A binder for this site on a LAGLIDADG homing endonuclease from Enterobacteriaceae faced a problem of mixed chemistry. The helices and adjoining loops set aromatic rings and leucines among amides and charges of both signs, so covering the nonpolar surface risked burying polar groups without partners.

The target sequence was: MDTDFWKDFFDCFLNSWLPGIVTFALGILYSSIVEKRKLRQKLKNDLLEIFIPVFNSGNKITFEIAENTYKKMNGTFNTYQRIYPGIFKREAEKRLSELLTEGFIIKGNINKKFFEPDDIEKLIKAL

The starting antibody Fv was: VH: QVHLVQSGAEVKEPGSSVTVSCKASGGTSRLYVISWVRQAPGQGLEWMGGIVPIDGKATSAQRFQGRVTFTADESTTTVYMDLSSLRSDDTAVYYCARIDLLPYPDPDYPYGDAFYSWGQGTLVTVSS VL: EIVMTQSPATLSLSSGERATLSCRASRSSFFSLAWYQQKPGQAPRLLIYDTSKLATGFSARFAGSGSGTEFTLTISSLQSEDSAIYYCQQFETPLLATFGQGTKVEIK

Backbone model:
């Protein structure tokens, strides 16, 4: 009697409760993955929008354009880092670190390396 | 809250080398710089250099180039300063200090370009 | 590199007086100025960030101001616990920092 009770309980759990629990857990995991992917894509789009004036300026980047681009970029990354700690992939973190440490203005001049399209493209692709 | 804990005091002979460690804890970001600042007895703060642990990029002040090396072990969140060819005027307290490249807005902690977290200091004495 | 020059070297005042500390940079920087307070036997402590913003744990008696190459730290009513050495500091890049030589504030 007690053995049959536990067998029936275990069978009911496996056949009725466990599949539902597993399906619910997988749904939560899937939603989390999709949410992170959407957030990363939004970040990529925000960065492209920030750097459009730089790319359109070519070699004629003014001090105002450079300053606004840096402030927007820094604010954007800070916002996404705060919302989802760990959202950035390791490669993206390294590329961002390289850009942020090169110095925005060196000896009163715009540091052109900070605004190189190739370096910005590498960052965006690493996201 | 980031906490920086440094290795203990050391007594060294002239001509030798010293390694001071700085272990970070409590931070969530990998986007930061660890700088090293020393202070000789009765003297001011002297910036020695810094390192970005995630990419290994380091810079040293010109007066220490050739004698100081910075390394990082990201897996242990520890940064090392190696100072070689020690002489008596290298006797000082050595601090590590941290700046975040993307500082979080936090009303309890400062924002912006500043060393908001400092190690407790490591006294290195070079006997004369 | 940026050279930071502080004045005066020592500032001796009576309790309740207004202290004014100056910091001059050899050239302007994109990065804001910071001030640090250091008491004997202790690590420096961030006092002012972004040129004028007060760090957590400090009295509103401390105020920072300035722009470009000229900066000032003011203590509106000097108290005994304010006896310390004050350093200004600025970055040329996040990997290249410069400190002033310090201003010692003491109570007569």
């Amino acid at each position: 009697m007690d053995t049959d009770f536990w067998k029936d309980f275990f069978d009911c759990f496996l056949n009725s409760w466990l599949p539902g629990i597993v399906t619910f857990a997988l749904g939560i995991l899937y939603s989390s993955i999709v949410e992170k992917r959407k957030l990363r894509q939004k970040l990529k789009n925000d960065l492209l929008e920030i750097f459009i004036p730089v790319f359109n300026s070519g070699n004629k980047i003014t001090f105002e354009i450079a300053e606004n681009t840096y402030k927007k970029m820094n604010g954007t990354f800070n916002t996404y880092q705060r919302i989802y700690p760990g959202i950035f992939k390791r490669e993206a973190e390294k590329r961002l670190s390289e850009l942020l440490t090169e110095g925005f203005i060196i000896k009163g001049n715009i540091n052109k390396k900070f605004f190189e399209p190739d370096d910005i493209e590498k960052l965006i692709k690493a996201l | 809250q980031v906490h920086l804990v440094q290795s203990g005091a050391e007594v060294k002979e002239p001509g030798s080398s010293v390694t001071v460690s700085c272990k970070a804890s409590g931070g969530t970001s990998r986007l930061y710089v660890i700088s090293w600042v020393r202070q000789a007895p009765g003297q001011g703060l002297e910036w020695m250099g810094g390192i970005v642990p995630i990419d290994g990029k380091a810079t040293s002040a010109q007066r220490f180039q050739g004698r100081v090396t910075f390394t990082a072990d990201e897996s242990t969140t520890t940064v090392y300063m190696d100072l070689s060819s020690l002489r008596s005027d290298d006797t000082a307290v050595y601090y590590c200090a941290r700046i975040d490249l993307l500082p979080y807005p936090d009303p309890d902690y400062p924002y912006g370009d500043a060393f908001y977290s400092w190690g407790q200091g490591t006294l290195v004495t070079v006997s004369s | 590199e940026i050279v930071m020059t502080q004045s005066p070297a020592t500032l001796s005042l009576s309790s309740g007086e207004r202290a004014t500390l100056s910091c001059r940079a050899s050239r302007s920087s994109f990065f804001s100025l910071a001030w640090y307070q250091q008491k004997p036997g202790q690590a420096p402590r961030l006092l002012i960030y972004d040129t004028s913003k007060l760090a957590t744990g400090f009295s509103a008696r401390f105020a920072g101001s300035g722009s470009g190459t000229e900066f000032t730290l003011t203590i509106s009513s000097l108290q005994s616990e304010d006896s310390a050495i004050y350093y200004c500091q600025q970055f040329e890049t996040p990997l290249l920092a410069t400190f002033g030589q310090g201003t010692k504030v003491e109570i007569k």

Every structure and binding effect described here is a prediction from computation, not a measurement. Antibody residues are marked HC (heavy chain) or LC (light chain) and numbered sequentially along each chain; unmarked residues belong to the target. Each design was compared with the parent, the best sequence up to that point.

At the outset, HC Arg30 and HC Leu31 met the helix bearing Glu93, HC Leu101 and HC Leu102 lay against Leu100, and LC Phe30 touched Tyr70 and Phe104.

The first design changed HC Val33 to Tyr, LC Glu92 to Thr and LC Thr93 to Gln, and was far inferior by the score. No reliable complex emerged. LC Thr93 in CDR-L3 had rested on Gly103, while HC Val33 had grazed Thr101 and LC Glu92 had grazed Ile105 and Lys107. Larger side chains may have lacked room, but no single cause could be identified.

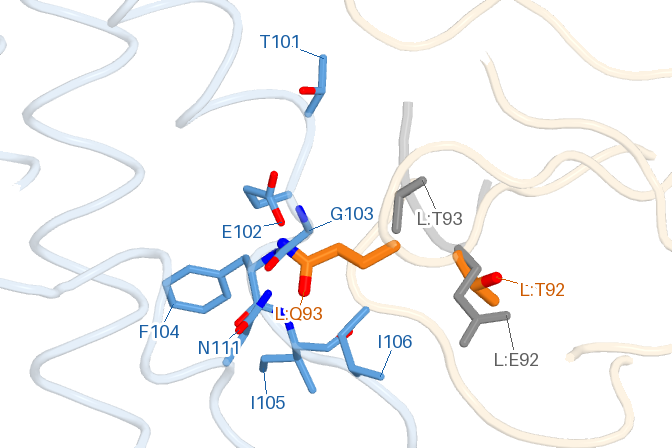
LC Glu92 to Thr and LC Thr93 to Gln are overlaid on the parent's pose near Gly103 and Ile105, with old side chains gray, new ones orange and target residues blue. Here and below, any dashes link polar atoms that lie close in one sampled model; the text goes by what most predictions agree on, which may be fewer bonds.

Replacing HC Asp113 with His and LC Phe31 with Tyr gave a superior design, which became the parent. HC His113 in CDR-H3 brushed Tyr70, where the aspartate had made no lasting contact. LC Tyr31 in CDR-L1 kept a light touch on Tyr70 and extended it to Leu100, Gly103 and Phe104. Its hydroxyl plausibly suited the loop's polar backbone, though either replacement could have supplied the gain.

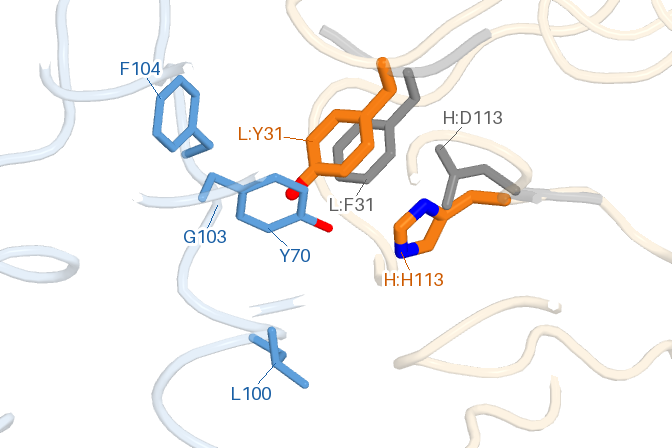
LC Phe31 to Tyr and HC Asp113 to His are shown with Tyr70, Leu100, Gly103 and Phe104.

HC Leu31 to Ala with HC Pro105 to Arg left the score about level, and the parent stood. The leucine in CDR-H1 had packed against Glu93, Leu96 and Ser97; alanine only skimmed Glu93 and Ser97. HC Arg105 found no stable partner. New hydrogen bonds from HC Ser29 and HC Arg30 to Glu93 may have offset the lost packing.

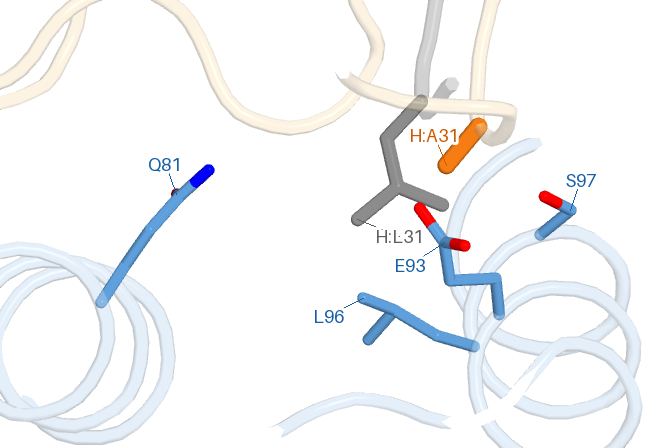
HC Leu31 to Ala is shown beside Glu93, Leu96 and Ser97.

A design carrying HC Pro105 to His and LC Phe30 to Lys proved inferior. The phenyl ring in CDR-L1 had covered Glu67, Tyr70, Phe104 and Ile105, whereas lysine retained only Ile105. A flexible, charged chain was probably a poor match for this aromatic patch. HC His105 merely grazed Asn74.

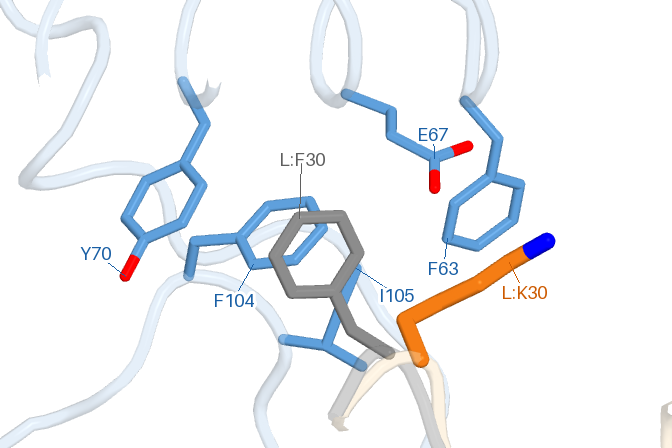
LC Phe30 to Lys is shown with Glu67, Tyr70, Phe104 and Ile105.

HC Leu102 to His and HC Tyr104 to Trp, both in CDR-H3, also made an inferior design. Histidine formed a hydrogen bond to Asn78 but gave up the leucine's packing on Asn74, Phe77 and Leu100. HC Trp104 lay on Lys71 and Asn74 instead of Arg82, and HC Pro103 lost its backbone bond to Asn78. The new polar contact apparently did not repay the lost nonpolar cover.

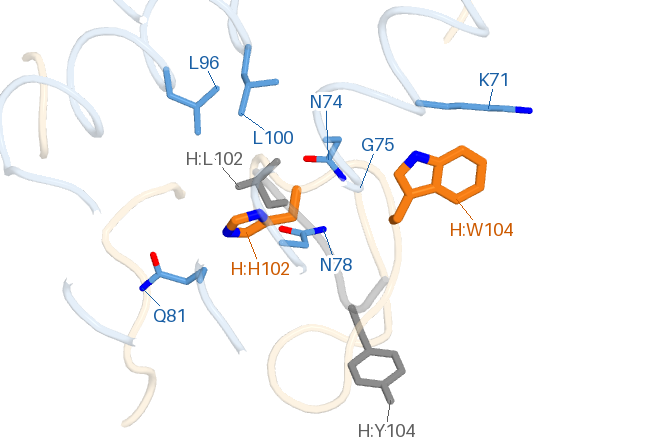
HC Leu102 to His and HC Tyr104 to Trp are shown near Lys71, Asn74, Asn78 and Leu100.

With HC Ser29 to Val and HC Leu101 to Trp, the design was far inferior and had no credible binding geometry. Valine could not reproduce the serine's hydrogen bond to Gln81. The leucine had fitted against Ser97, Leu100 and Thr101, a spot that may demand its particular shape.

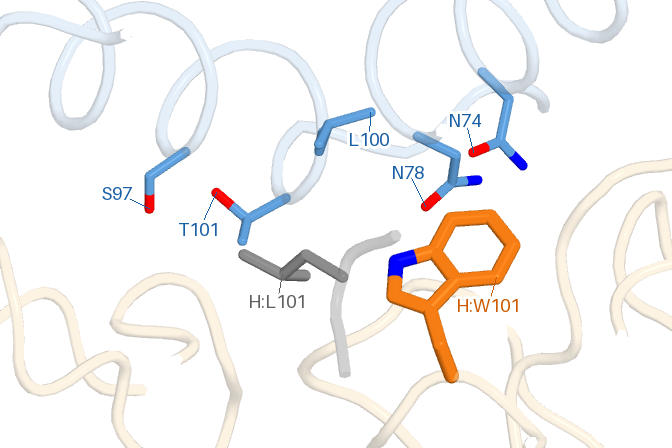
HC Leu101 to Trp is overlaid on the parent's pose by Ser97, Leu100 and Thr101.

Changing HC Lys57 to Asn and LC Phe30 to Arg was likewise far inferior by the score. The complex could not be placed with confidence. The pair removed a CDR-H2 salt bridge to Glu102 and the ring that covered Tyr70 and Phe104, and either loss could have mattered.

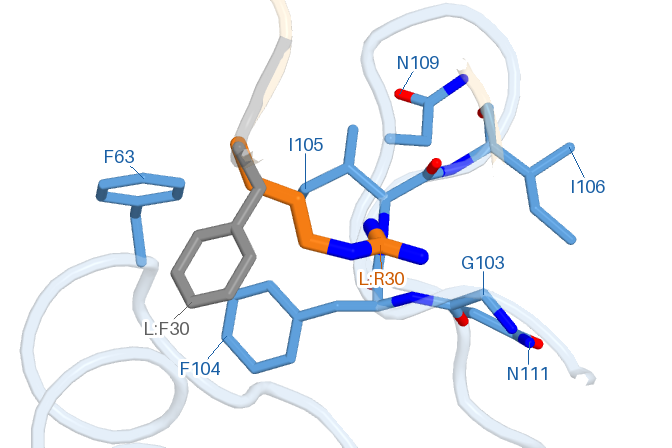
LC Phe30 to Arg is overlaid on the parent's pose near Phe63, Phe104 and Ile105.

HC Leu31 to Val together with HC Pro103 to Glu was superior, and both were carried forward. The smaller valine preserved packing on Glu93, Leu96 and Ser97. Glutamate exchanged the proline's backbone bond to Asn78 for packing and a hydrogen bond with Gln81, whose amide is a natural donor to a carboxylate. HC Thr28 also took over from HC Ser29 in bonding to Gln81. The credit could not be divided between the replacements.

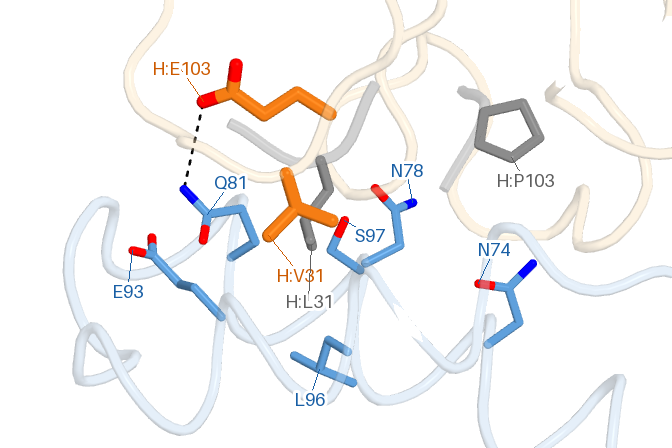
HC Leu31 to Val and HC Pro103 to Glu are shown with Asn78, Gln81, Glu93 and Leu96.

Three replacements in CDR-H1, HC Arg30 to Phe, HC Val31 to Leu and HC Val33 to Thr, produced a far inferior design. Phenylalanine packed on Phe88 and Glu93 but forfeited the salt bridge to Glu93, even as it relieved a like-charge approach to Arg90. HC Leu31 missed Glu93, HC Thr33 lost touch with Thr101, and the antibody shifted on the target. The charge pair may have helped fix its position.

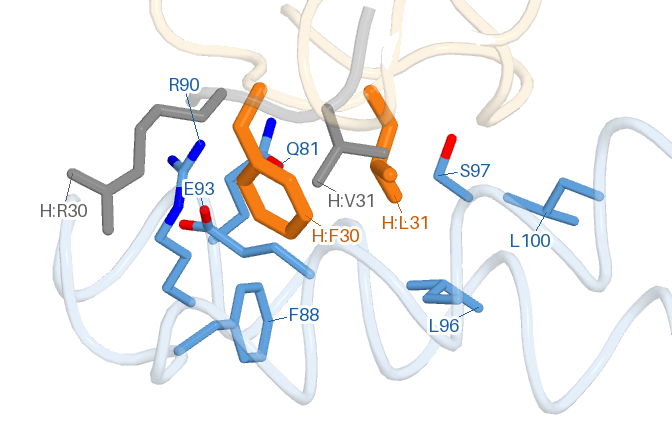
HC Arg30 to Phe and HC Val31 to Leu are shown with Phe88, Arg90, Glu93 and Leu96.

The score judged HC Tyr111 to Gly with LC Pro94 to Ser inferior. The CDR-H3 tyrosine had packed on and hydrogen-bonded to both Glu67 and Lys71; glycine only brushed Tyr70 and Asn74. LC Ser94 kept the proline's packing on Thr101 and added bonds to the backbone of Leu100 and Thr101, which seemingly did not cover the loss.

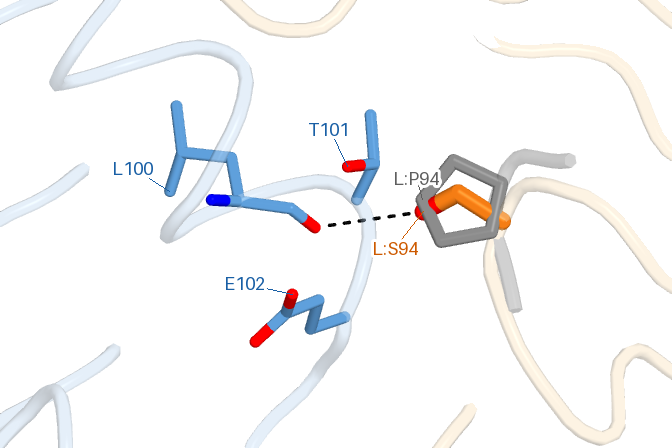
LC Pro94 to Ser is shown beside Leu100, Thr101 and Glu102.

HC Asp55 to Thr, HC Ile99 to Gly and HC Tyr109 to Trp were superior in combination and defined a new parent. The CDR-H2 aspartate had packed on Lys94 but sat close to Glu98; neutral threonine removed that likely repulsion and settled on Ser97. HC Trp109 packed on Arg82, untouched by the tyrosine, as suits an indole beside a cation. HC position 99 made no steady contact in either form. HC Lys57 traded its Glu102 salt bridge for packing on Thr101, suggesting that this bridge was dispensable.

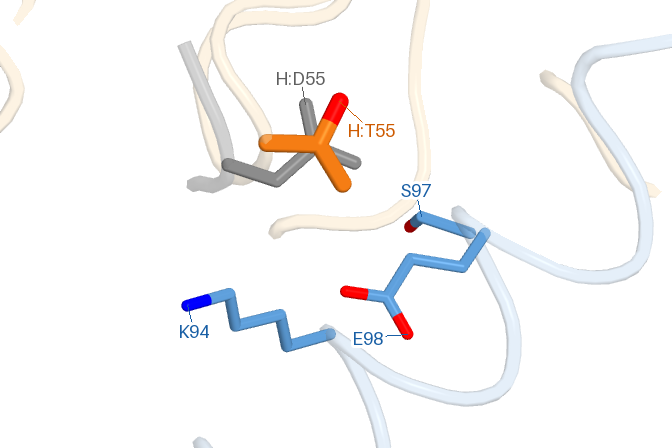
HC Asp55 to Thr is shown with Lys94, Ser97 and Glu98.

A design combining HC Leu101 to Gly, LC Phe30 to Pro and LC Leu95 to Glu was far inferior, with no dependable pose. It deleted the side chain lying on Ser97 and Leu100, removed a ring that now also reached Phe63, and put a charge where leucine had skimmed Thr101. Stripping two nonpolar contacts at once was a plausible cause.

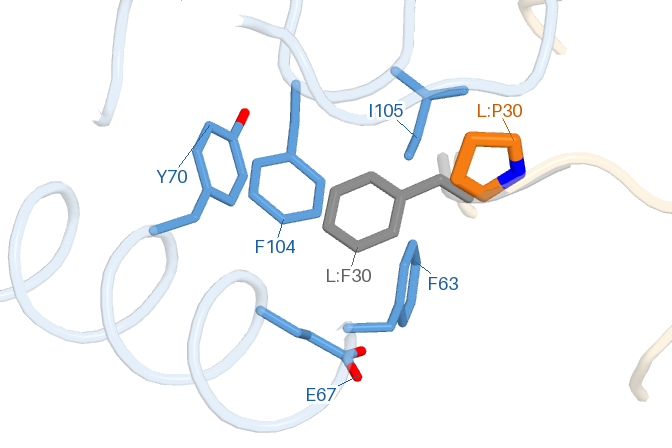
LC Phe30 to Pro is overlaid on the parent's pose with Phe63, Tyr70, Phe104 and Ile105.

HC Ser29 to Val paired with HC Arg30 to Ser came out inferior. Valine improved the packing on Gln81, and HC Ser30 still hydrogen-bonded to Glu93. The short, neutral serine, however, supplied neither the arginine's salt bridge nor its packing on Arg90 and Glu93, which probably outweighed that gain.

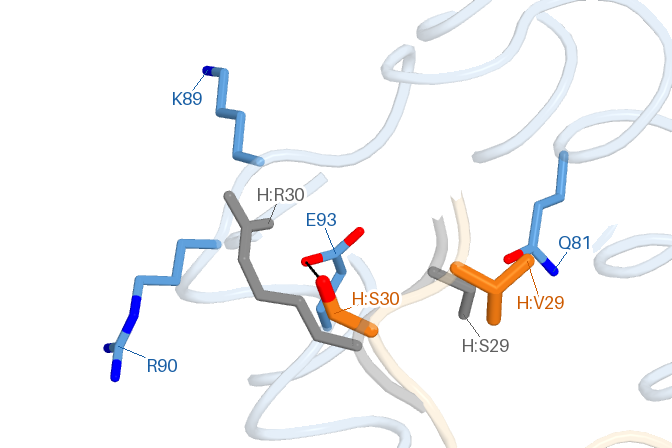
HC Ser29 to Val and HC Arg30 to Ser are shown with Gln81, Arg90 and Glu93.

When HC Arg30 to Ser accompanied HC Val31 to Leu and HC Asp108 to Ser, the result was again inferior. Two salt bridges disappeared, from HC Arg30 to Glu93 and from HC Asp108 in CDR-H3 to Arg82. HC Leu31 touched Ser97 in place of Leu96. Serine appeared an inadequate partner for these charged target residues.

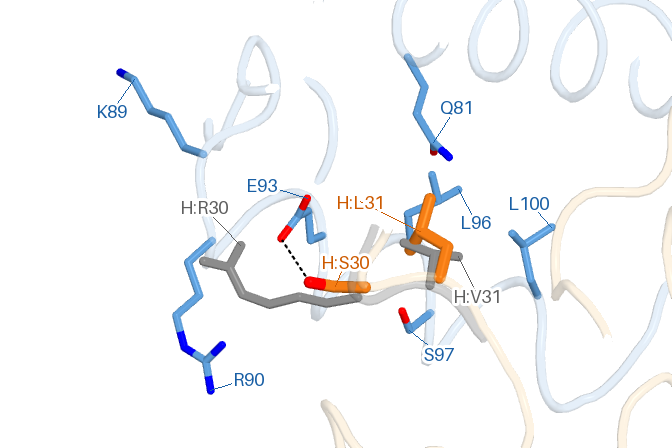
HC Arg30 to Ser and HC Val31 to Leu are shown with Arg90, Glu93, Leu96 and Ser97.

Introducing HC Leu101 to Tyr, HC Glu103 to Phe and LC Thr93 to Tyr made a far inferior design, whose placement was unresolved. In this parent HC Glu103 hydrogen-bonded to Tyr70, which a phenyl side chain could not do, and its backbone bonded to Asn74 and Asn78. The tyrosines added bulk near Leu100 and Glu102, possibly more than would fit.

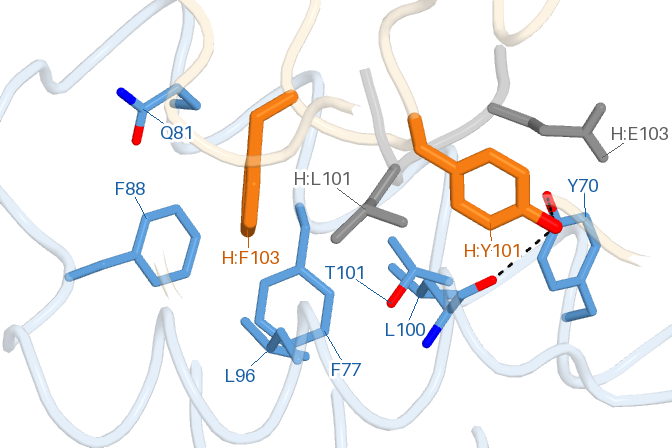
HC Leu101 to Tyr and HC Glu103 to Phe are overlaid or drawn with Tyr70, Phe77, Leu96 and Leu100.

HC Ile54 to Ser, HC Leu101 to Glu and HC Asp108 to Glu were together far inferior by the score. No trustworthy complex was obtained. The CDR-H2 isoleucine had lain across Arg90, Glu93 and Lys94, beyond a serine's reach. HC Glu101 would have brought charge against Leu100, while HC Glu108 lengthened the partner of Arg82.

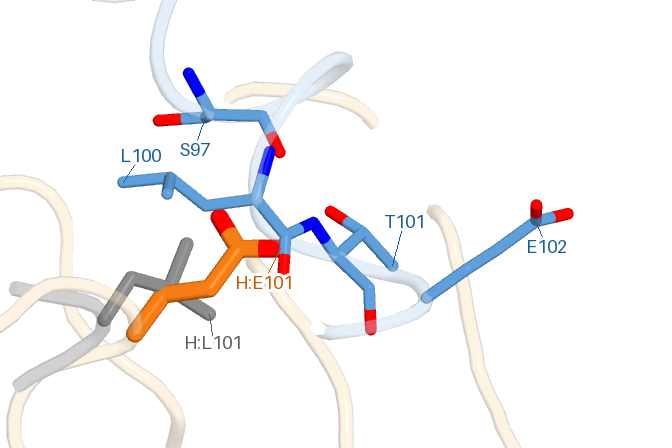
HC Leu101 to Glu is overlaid on the parent's pose near Ser97, Leu100 and Thr101.

The best design overall carried HC Val31, Thr55, Gly99, Glu103, Trp109 and His113, with LC Tyr31. It was far superior to the start by the score, although its predicted interface was only moderately certain.

Its sequence was: VH: QVHLVQSGAEVKEPGSSVTVSCKASGGTSRVYVISWVRQAPGQGLEWMGGIVPITGKATSAQRFQGRVTFTADESTTTVYMDLSSLRSDDTAVYYCARGDLLEYPDPDWPYGHAFYSWGQGTLVTVSS VL: EIVMTQSPATLSLSSGERATLSCRASRSSFYSLAWYQQKPGQAPRLLIYDTSKLATGFSARFAGSGSGTEFTLTISSLQSEDSAIYYCQQFETPLLATFGQGTKVEIK

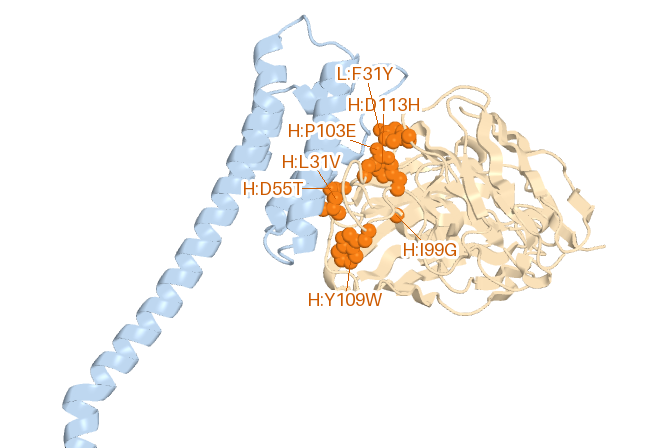
The whole final complex is shown with the target pale blue, the binder pale orange and side chains differing from the start as orange spheres.

Because replacements always came in groups, the lessons for individual positions remained inferences. The predictions favored leucines at HC 101 and HC 102 against Leu100 and its neighbors, compact nonpolar residues at HC 31 and HC 54 beside Glu93, and phenylalanine at LC 30 over Tyr70 and Phe104. Around these they favored matched polar partners: HC Arg30 for Glu93, HC Asp108 and HC Trp109 for Arg82, HC Glu103 near Tyr70, LC Tyr31 at the loop backbone, and a neutral residue at HC 55 near Glu98. They argued against changing the size or polarity of HC Leu101, replacing LC Phe30 with a cation or proline, removing the charge of HC Arg30, and trading broad packing for isolated hydrogen bonds.